# Shaping a minibinder against a frog surfactant protein A-like target

Let's begin with a phenylalanine. It sits on a loop of the target, right beside a second one, and both helices of our starting binder lean on it. The target is pulmonary surfactant-associated protein A-like isoform X2 from Anura, the frogs and toads, possibly just one domain of it. The binder has 86 residues.

Here is the target: MLVTNKSDLPIATNHSLGFIFLHSSALTFSKSAAAAGNKIYISQGVTANYNDAINTCARAGGQLPIPLNEDENNAVKKTVNQYNFFAYLGVNDLQDEGTFRYLSGEKIKFSIWYDNQPDNSKLNEDCVEMYGDGKWNDQNCDEKRLIICEFIL

And here is the starting binder: MAGLAVAYLEDKVDKPQGGDVQRNKKTTRNRIEHVRWILAQERAELAAVRANPEEEGAEERIAEIEEILARLQALLGRLQEILASL

This is the structural model for those sequences.
Amino acid sequence: MLVTNKSDLPIATNHSLGFIFLHSSALTFSKSAAAAGNKIYISQGVTANYNDAINTCARAGGQLPIPLNEDENNAVKKTVNQYNFFAYLGVNDLQDEGTFRYLSGEKIKFSIWYDNQPDNSKLNEDCVEMYGDGKWNDQNCDEKRLIICEFIL
Amino acid sequence: MAGLAVAYLEDKVDKPQGGDVQRNKKTTRNRIEHVRWILAQERAELAAVRANPEEEGAEERIAEIEEILARLQALLGRLQEILASL
């Protein structure tokens, strides 16, 4: 039985939630929407490498999350914890090794790094991910991470 | 949605890592951090479900969480072995 609800976010891979999911609100929807200011954060529980994550959000009309303050960071954190998967942020040092920038190209102003990060071990393609506690880590851009897309309302 | 992360980690744990030693150590430490985070979340959920055993579906939920915990504990042990070997 395919369940249609008012959401535009199909959840087709939730076999473990079976019949109960079909009769109640989607498991993720009771806790799914996260917002801060005029931004909303949405995930469909899909993972991808960094480039595919960027493209997925762009095709949806948004972008990877760019937290500019603690409130925005906490909203993304809620989504990370909803899926129990680390997620990419729209922050990397691909242009200049060791200099982290938003996808806009502007140097980051807000950050909240996990202990001893970024570690600048001269690893290629340092893409930024969010851990479950909301702190940031630089990571190999080829690893698959949760896609969270940011939309401006 | 612990199942998504557990399946991903199980798929990766015994596959060769293609980086140098320092990259492979960082990747392995990152995966250990991921497993420890999910373990904490699942243990907290198990405690919450056990505190309300009369709720509909509690027995089935406990069994699901216990299976996930066993898989996570196996993953953690394997990842710690990999890290020690690097």

Every structure and binding outcome you will meet is predicted, and none is measured.

That phenylalanine is the target's F85. Its neighbors N81, N84 and F86 lie under the binder's helix 2, which also reaches a polar patch around E129 and Y131 and the acidic pair D119 and D138. At each step, a script edits the binder, and we compare the result with the working design, the best one so far.

## 1. K26Y + R31M + E42D

K26Y + R31M + E42D has a strongly unfavorable effect on predicted binding. The binder's K26 forms salt bridges with the target's D119 and D138, and its R31 with E143, while E42 only grazes N84. The variant has no reliable placement on the target. Losing both positive charges is a plausible cause, though we cannot separate the edits.

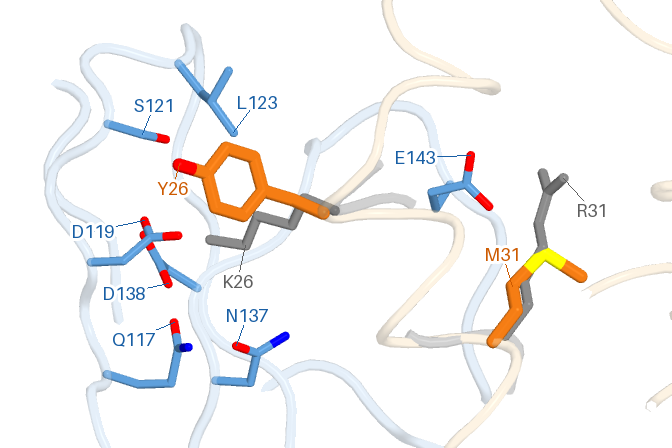
K26Y and R31M overlaid on the earlier pose near D119, D138 and E143, with old side chains gray, new ones orange and target residues blue. In every panel, a dashed line is a polar contact in that particular model; some don't hold up in repeat predictions, and the text doesn't count them.

## 2. A5P + K26G + N30D

With A5P + K26G + N30D in place, the target is predicted to be engaged far worse, in no dependable pose. Glycine removes the lysine's salt bridges. The binder's N30 hydrogen-bonds to the target's E129, Y131, Q139 and R145, and aspartate would put a negative charge beside E129. Proline, replacing an alanine against F85, may also strain helix 1.

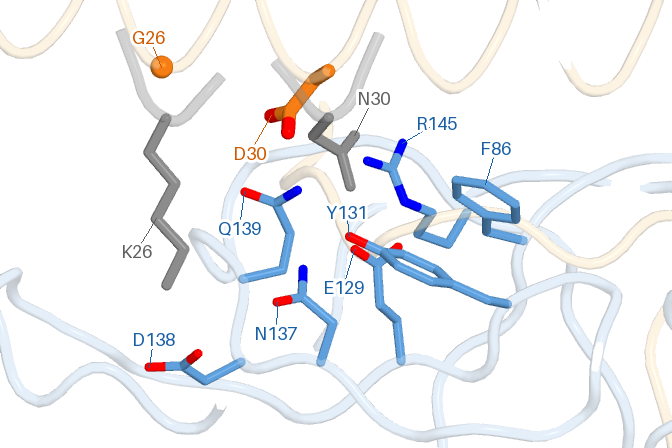
K26G and N30D overlaid on the earlier pose, with target E129, Y131, D138 and R145.

## 3. W37M

For W37M, the computed verdict is a badly impaired binder. The tryptophan, on helix 2, nestles among the target's V80, N81, N84, F85, F86 and G132, and hydrogen-bonds to N81. With methionine, the complex becomes uncertain. This design seems to depend on the ring's bulk, its hydrogen bond, or both.

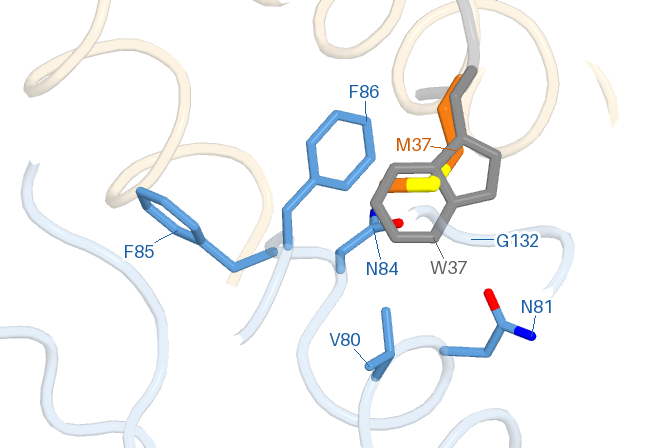
W37M amid target V80, N81, N84, F85, F86 and G132.

## 4. H34Y

Following H34Y, the binder is expected to bind much more weakly. The histidine rests against the target's F85 and F86 while hydrogen-bonding to the backbone of N84. Tyrosine is aromatic too, but it is longer and carries its polar group farther out. It probably cannot do both jobs, and no convincing pose emerges.

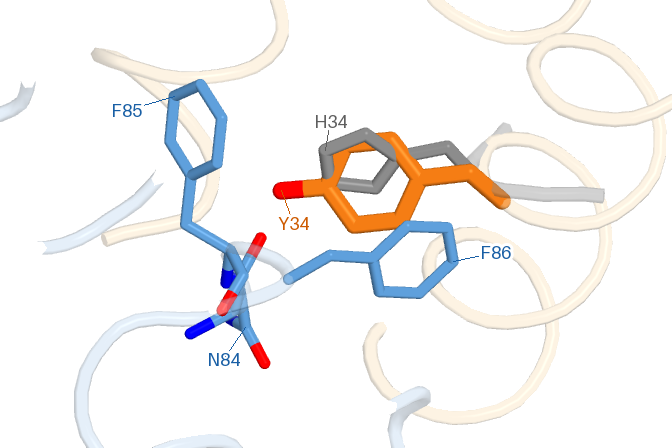
H34Y overlaid on the earlier pose beside target N84, F85 and F86.

## 5. R36K + I38V + Q41N

What happens with R36K + I38V + Q41N is that predicted binding goes up. Position 36 makes no lasting contact either way, and position 38 still just brushes the target's N84. The visible change is at 41: glutamine only skims N81 and N84, whereas the shorter asparagine hydrogen-bonds to N84. That may explain the gain, but the edits arrive together. All three enter the working design.

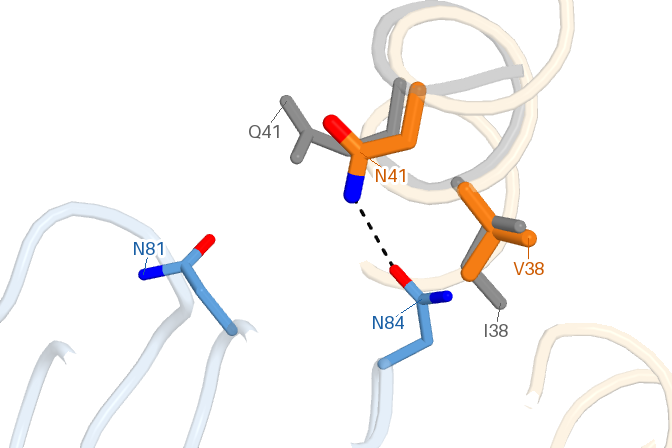
Q41N and I38V next to target N81 and N84.

## 6. M1I + A5S + K26Y

For M1I + A5S + K26Y, the modelled change in binding is a large decrease. Position 1 loses its faint contacts, and S5 gains a hydrogen bond to the backbone of the target's N84. Y26 hydrogen-bonds to N137, but the lysine's salt bridges to D119 and D138 are gone, as are its hydrogen bonds to Q117 and the D138 backbone. The binder's Y8 also lets go of the K144 backbone. I suspect the missing charge most, since a neutral ring is a poor match for an acidic patch.

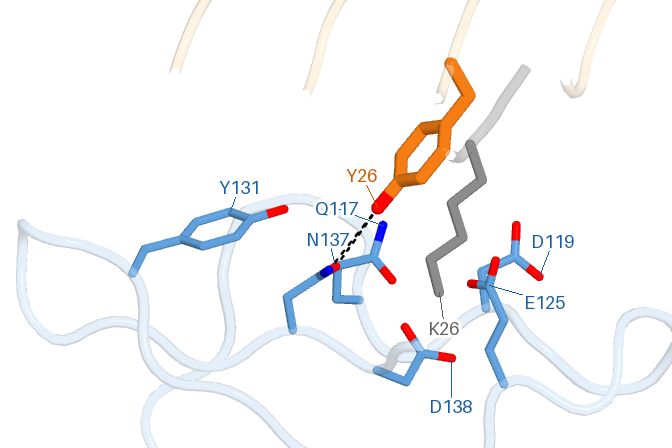
K26Y among target Q117, D119, N137 and D138.

## 7. W37I

W37I is strongly unfavorable for predicted binding, and the binder's position becomes unclear. Isoleucine is hydrophobic, but it is short and branches close to the backbone. It may be unable to cover the surface that tryptophan spans, from the target's V80 to G132, and it offers N81 no hydrogen bond.

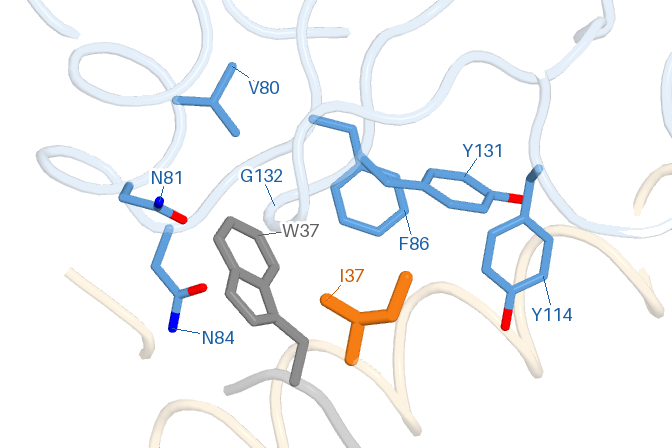
W37I with target V80, N81, N84, F86 and G132.

## 8. Y8R + R23S

With Y8R + R23S in place, modelled engagement is far worse than for the working design. Y8, on helix 1, lies against the target's F85 and K144 and hydrogen-bonds to E143 and the K144 backbone. R23 now forms a salt bridge with the target's D126. So an aromatic contact and a charge pair go at once, and either loss could explain why no pose can be trusted.

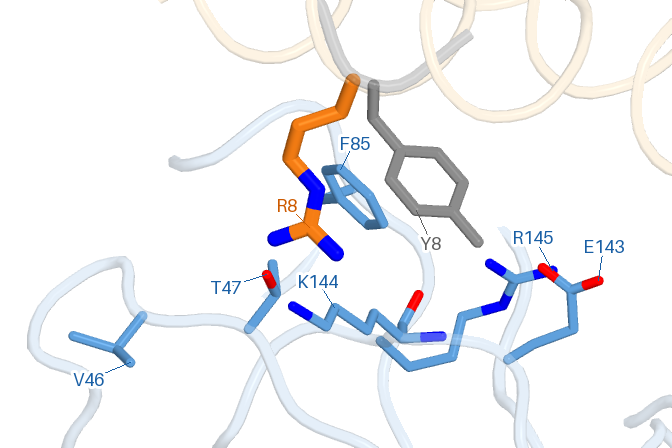
Y8R overlaid on the earlier pose near target F85, E143 and K144.

## 9. A5P

For A5P alone, the predicted verdict is a severely impaired binder. Alanine only lightly touches the target's N84 and F85, and proline loses even that. Look at the neighbors, though. The binder's L4 picks up G45 and a backbone hydrogen bond with Y83, while Y8 leaves E143 and K144 for T47. Proline lacks the backbone NH that a helix uses, so it plausibly displaces helix 1.

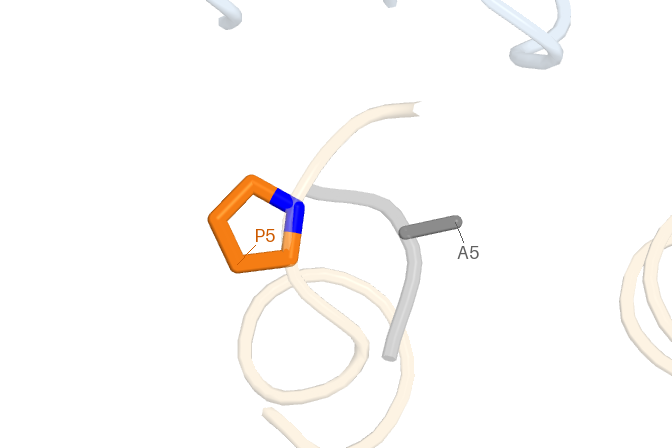
A5P, with the old binder overlaid on the new pose and no target residue near enough to draw.

## 10. N30H + H34I

Following N30H + H34I, the binder is predicted to bind far more weakly, without a credible pose. Histidine may be too bulky for the place where N30 bonds to the target's E129, Y131, Q139 and R145. Isoleucine could still touch F85 and F86, but its side chain cannot hydrogen-bond to the N84 backbone. Either edit might be enough.

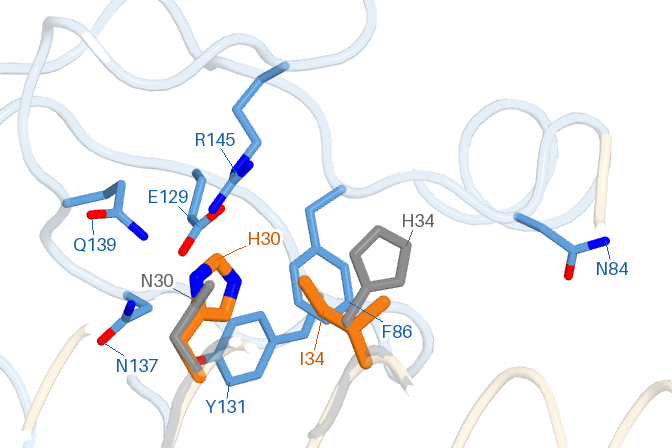
N30H and H34I overlaid on the earlier pose, with target N84, F86, E129 and Y131.

## 11. Y8R + H34Y

With Y8R + H34Y, expected binding goes sharply down, and the complex is again uncertain. Both original rings lean on the target's F85, one from each helix. H34Y was damaging by itself in step 4, so we learn little about the arginine.

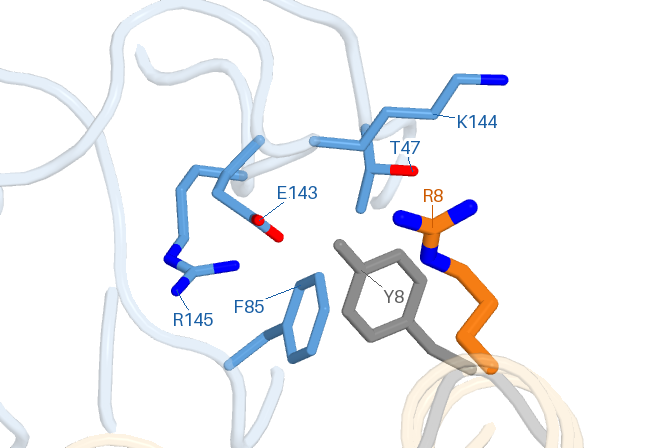
Y8R near target T47, F85, E143 and K144.

## 12. L4P + K12Q

For L4P + K12Q, the computed change in binding is an increase. P4 has less contact with the target's F85 than leucine had, and position 12 stays clear of the target. The gains are elsewhere: the binder's M1 backbone hydrogen-bonds to N84, A5 settles against N84, and N30 against Q139.

Why might proline suit position 4 when it hurts at 5? It is nearer the start of the helix, where a missing NH tends to matter less. Still, we cannot divide the credit, and both edits join the working design.

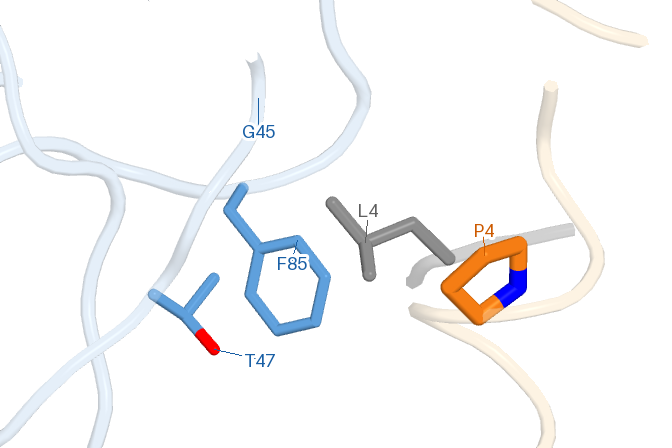
L4P near target G45, T47 and F85.

## 13. D20H + R31K

D20H + R31K is unfavorable for predicted binding. In the binder's loop, position 20 trades a glancing contact with the target's L123 for a closer one with D142. K31 keeps the positive charge but hardly reaches E143, so the arginine's salt bridge is lost. K26 gains a salt bridge with E125 but sits less snugly on D138, and N30 eases away from Q139. The losses apparently outweigh the gains.

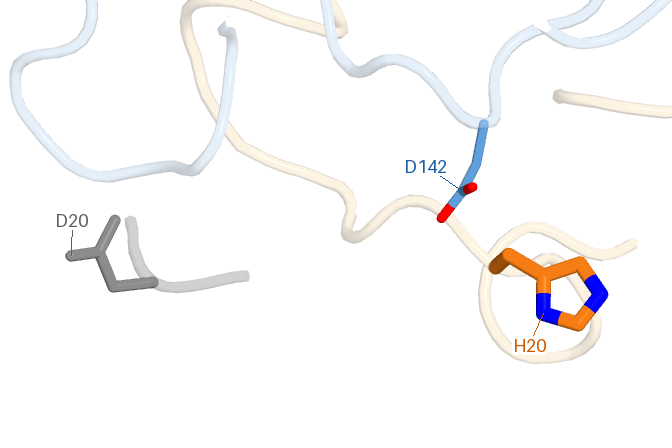
D20H beside target D142, with the old binder overlaid on the new pose.

## 14. W37M

With W37M in place, the target is predicted to be engaged better than by the working design, so we carry the edit forward. Methionine touches the same target residues as tryptophan, without the hydrogen bond to N81. The binder's K26 gains a salt bridge with E125, and M1 moves from N84 to the target's K31. Y8 loses its hydrogen bonds to E143 and K144.

Remember that this very edit did badly in step 3. The difference is the background, which now includes the edits of steps 5 and 12. Perhaps N41 secures this end of helix 2 well enough for a flexible side chain to serve, but the contacts do not settle it.

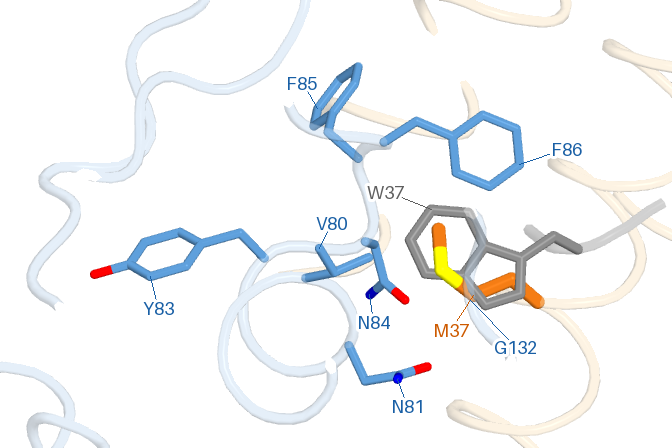
W37M surrounded by target V80, N81, N84, F85, F86 and G132.

## 15. N30L + E33F

For N30L + E33F, the modelled verdict is a greatly impaired binder with no settled pose. N30 hydrogen-bonds to the target's E129, Y131 and R145. E33 lies against F86, Y114 and Y131 and hydrogen-bonds to Y114. Hydrophobic side chains may look tempting among those rings, but they would probably cover polar groups and leave them without partners.

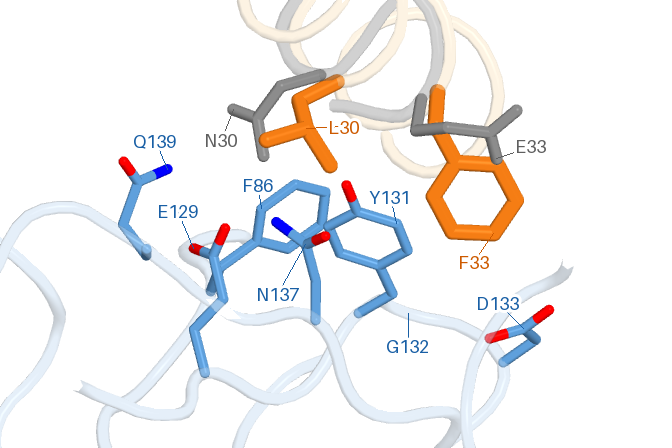
N30L and E33F overlaid on the earlier pose, with target F86, E129 and Y131.

## 16. R23K

Following R23K, predicted binding is about as strong as before. The arginine's salt bridge, by now with the target's E125, gives way to a light touch on L123. That bridge seems dispensable, and the working design keeps R23.

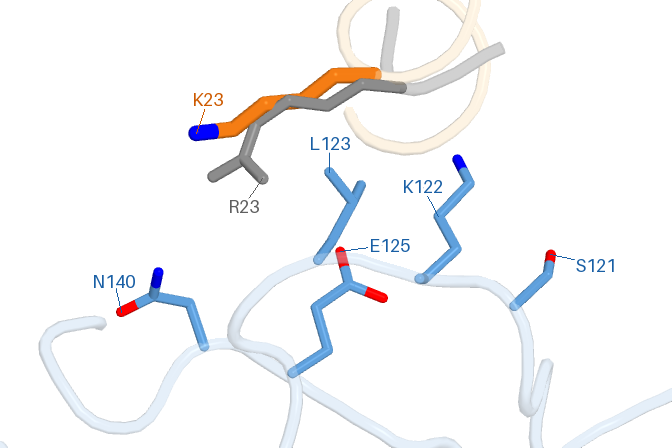
R23K near target K122, L123 and E125.

## What this target wants

The best design is the one from step 14, carrying L4P + K12Q + R36K + W37M + I38V + Q41N. It is predicted to bind far better than the start, with a confidently modelled interface.

Here is its sequence: MAGPAVAYLEDQVDKPQGGDVQRNKKTTRNRIEHVKMVLANERAELAAVRANPEEEGAEERIAEIEEILARLQALLGRLQEILASL

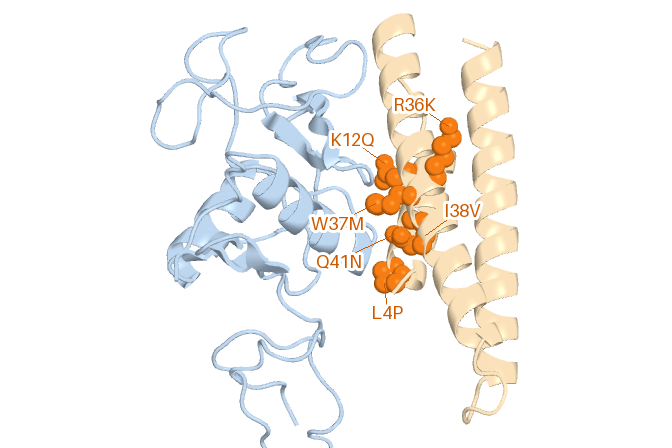
The final complex, with the target pale blue, the binder pale orange and side chains that differ from the start as orange spheres.

The predictions favor a binder whose helix 2 matches each patch it crosses. They favor lysine at 26, facing the target's D119, E125 and D138, and polar side chains at 30 and 33: asparagine for E129, Y131 and R145, and glutamate for Y114. Histidine at 34 both touches F85 and F86 and bonds to the N84 backbone. Position 37 suits a large hydrophobic side chain, tryptophan early on and methionine in the final background. Asparagine at 41 bonds to N81 and N84. On helix 1, A5 and Y8 rest against F85.

They disfavor proline at 5, tyrosine at 34 and isoleucine at 37. Every variant replacing Y8, K26, N30, R31 or E33 also fares worse, though always alongside other edits. Finally, keep the background in mind: the same methionine is predicted to hurt one design and help another.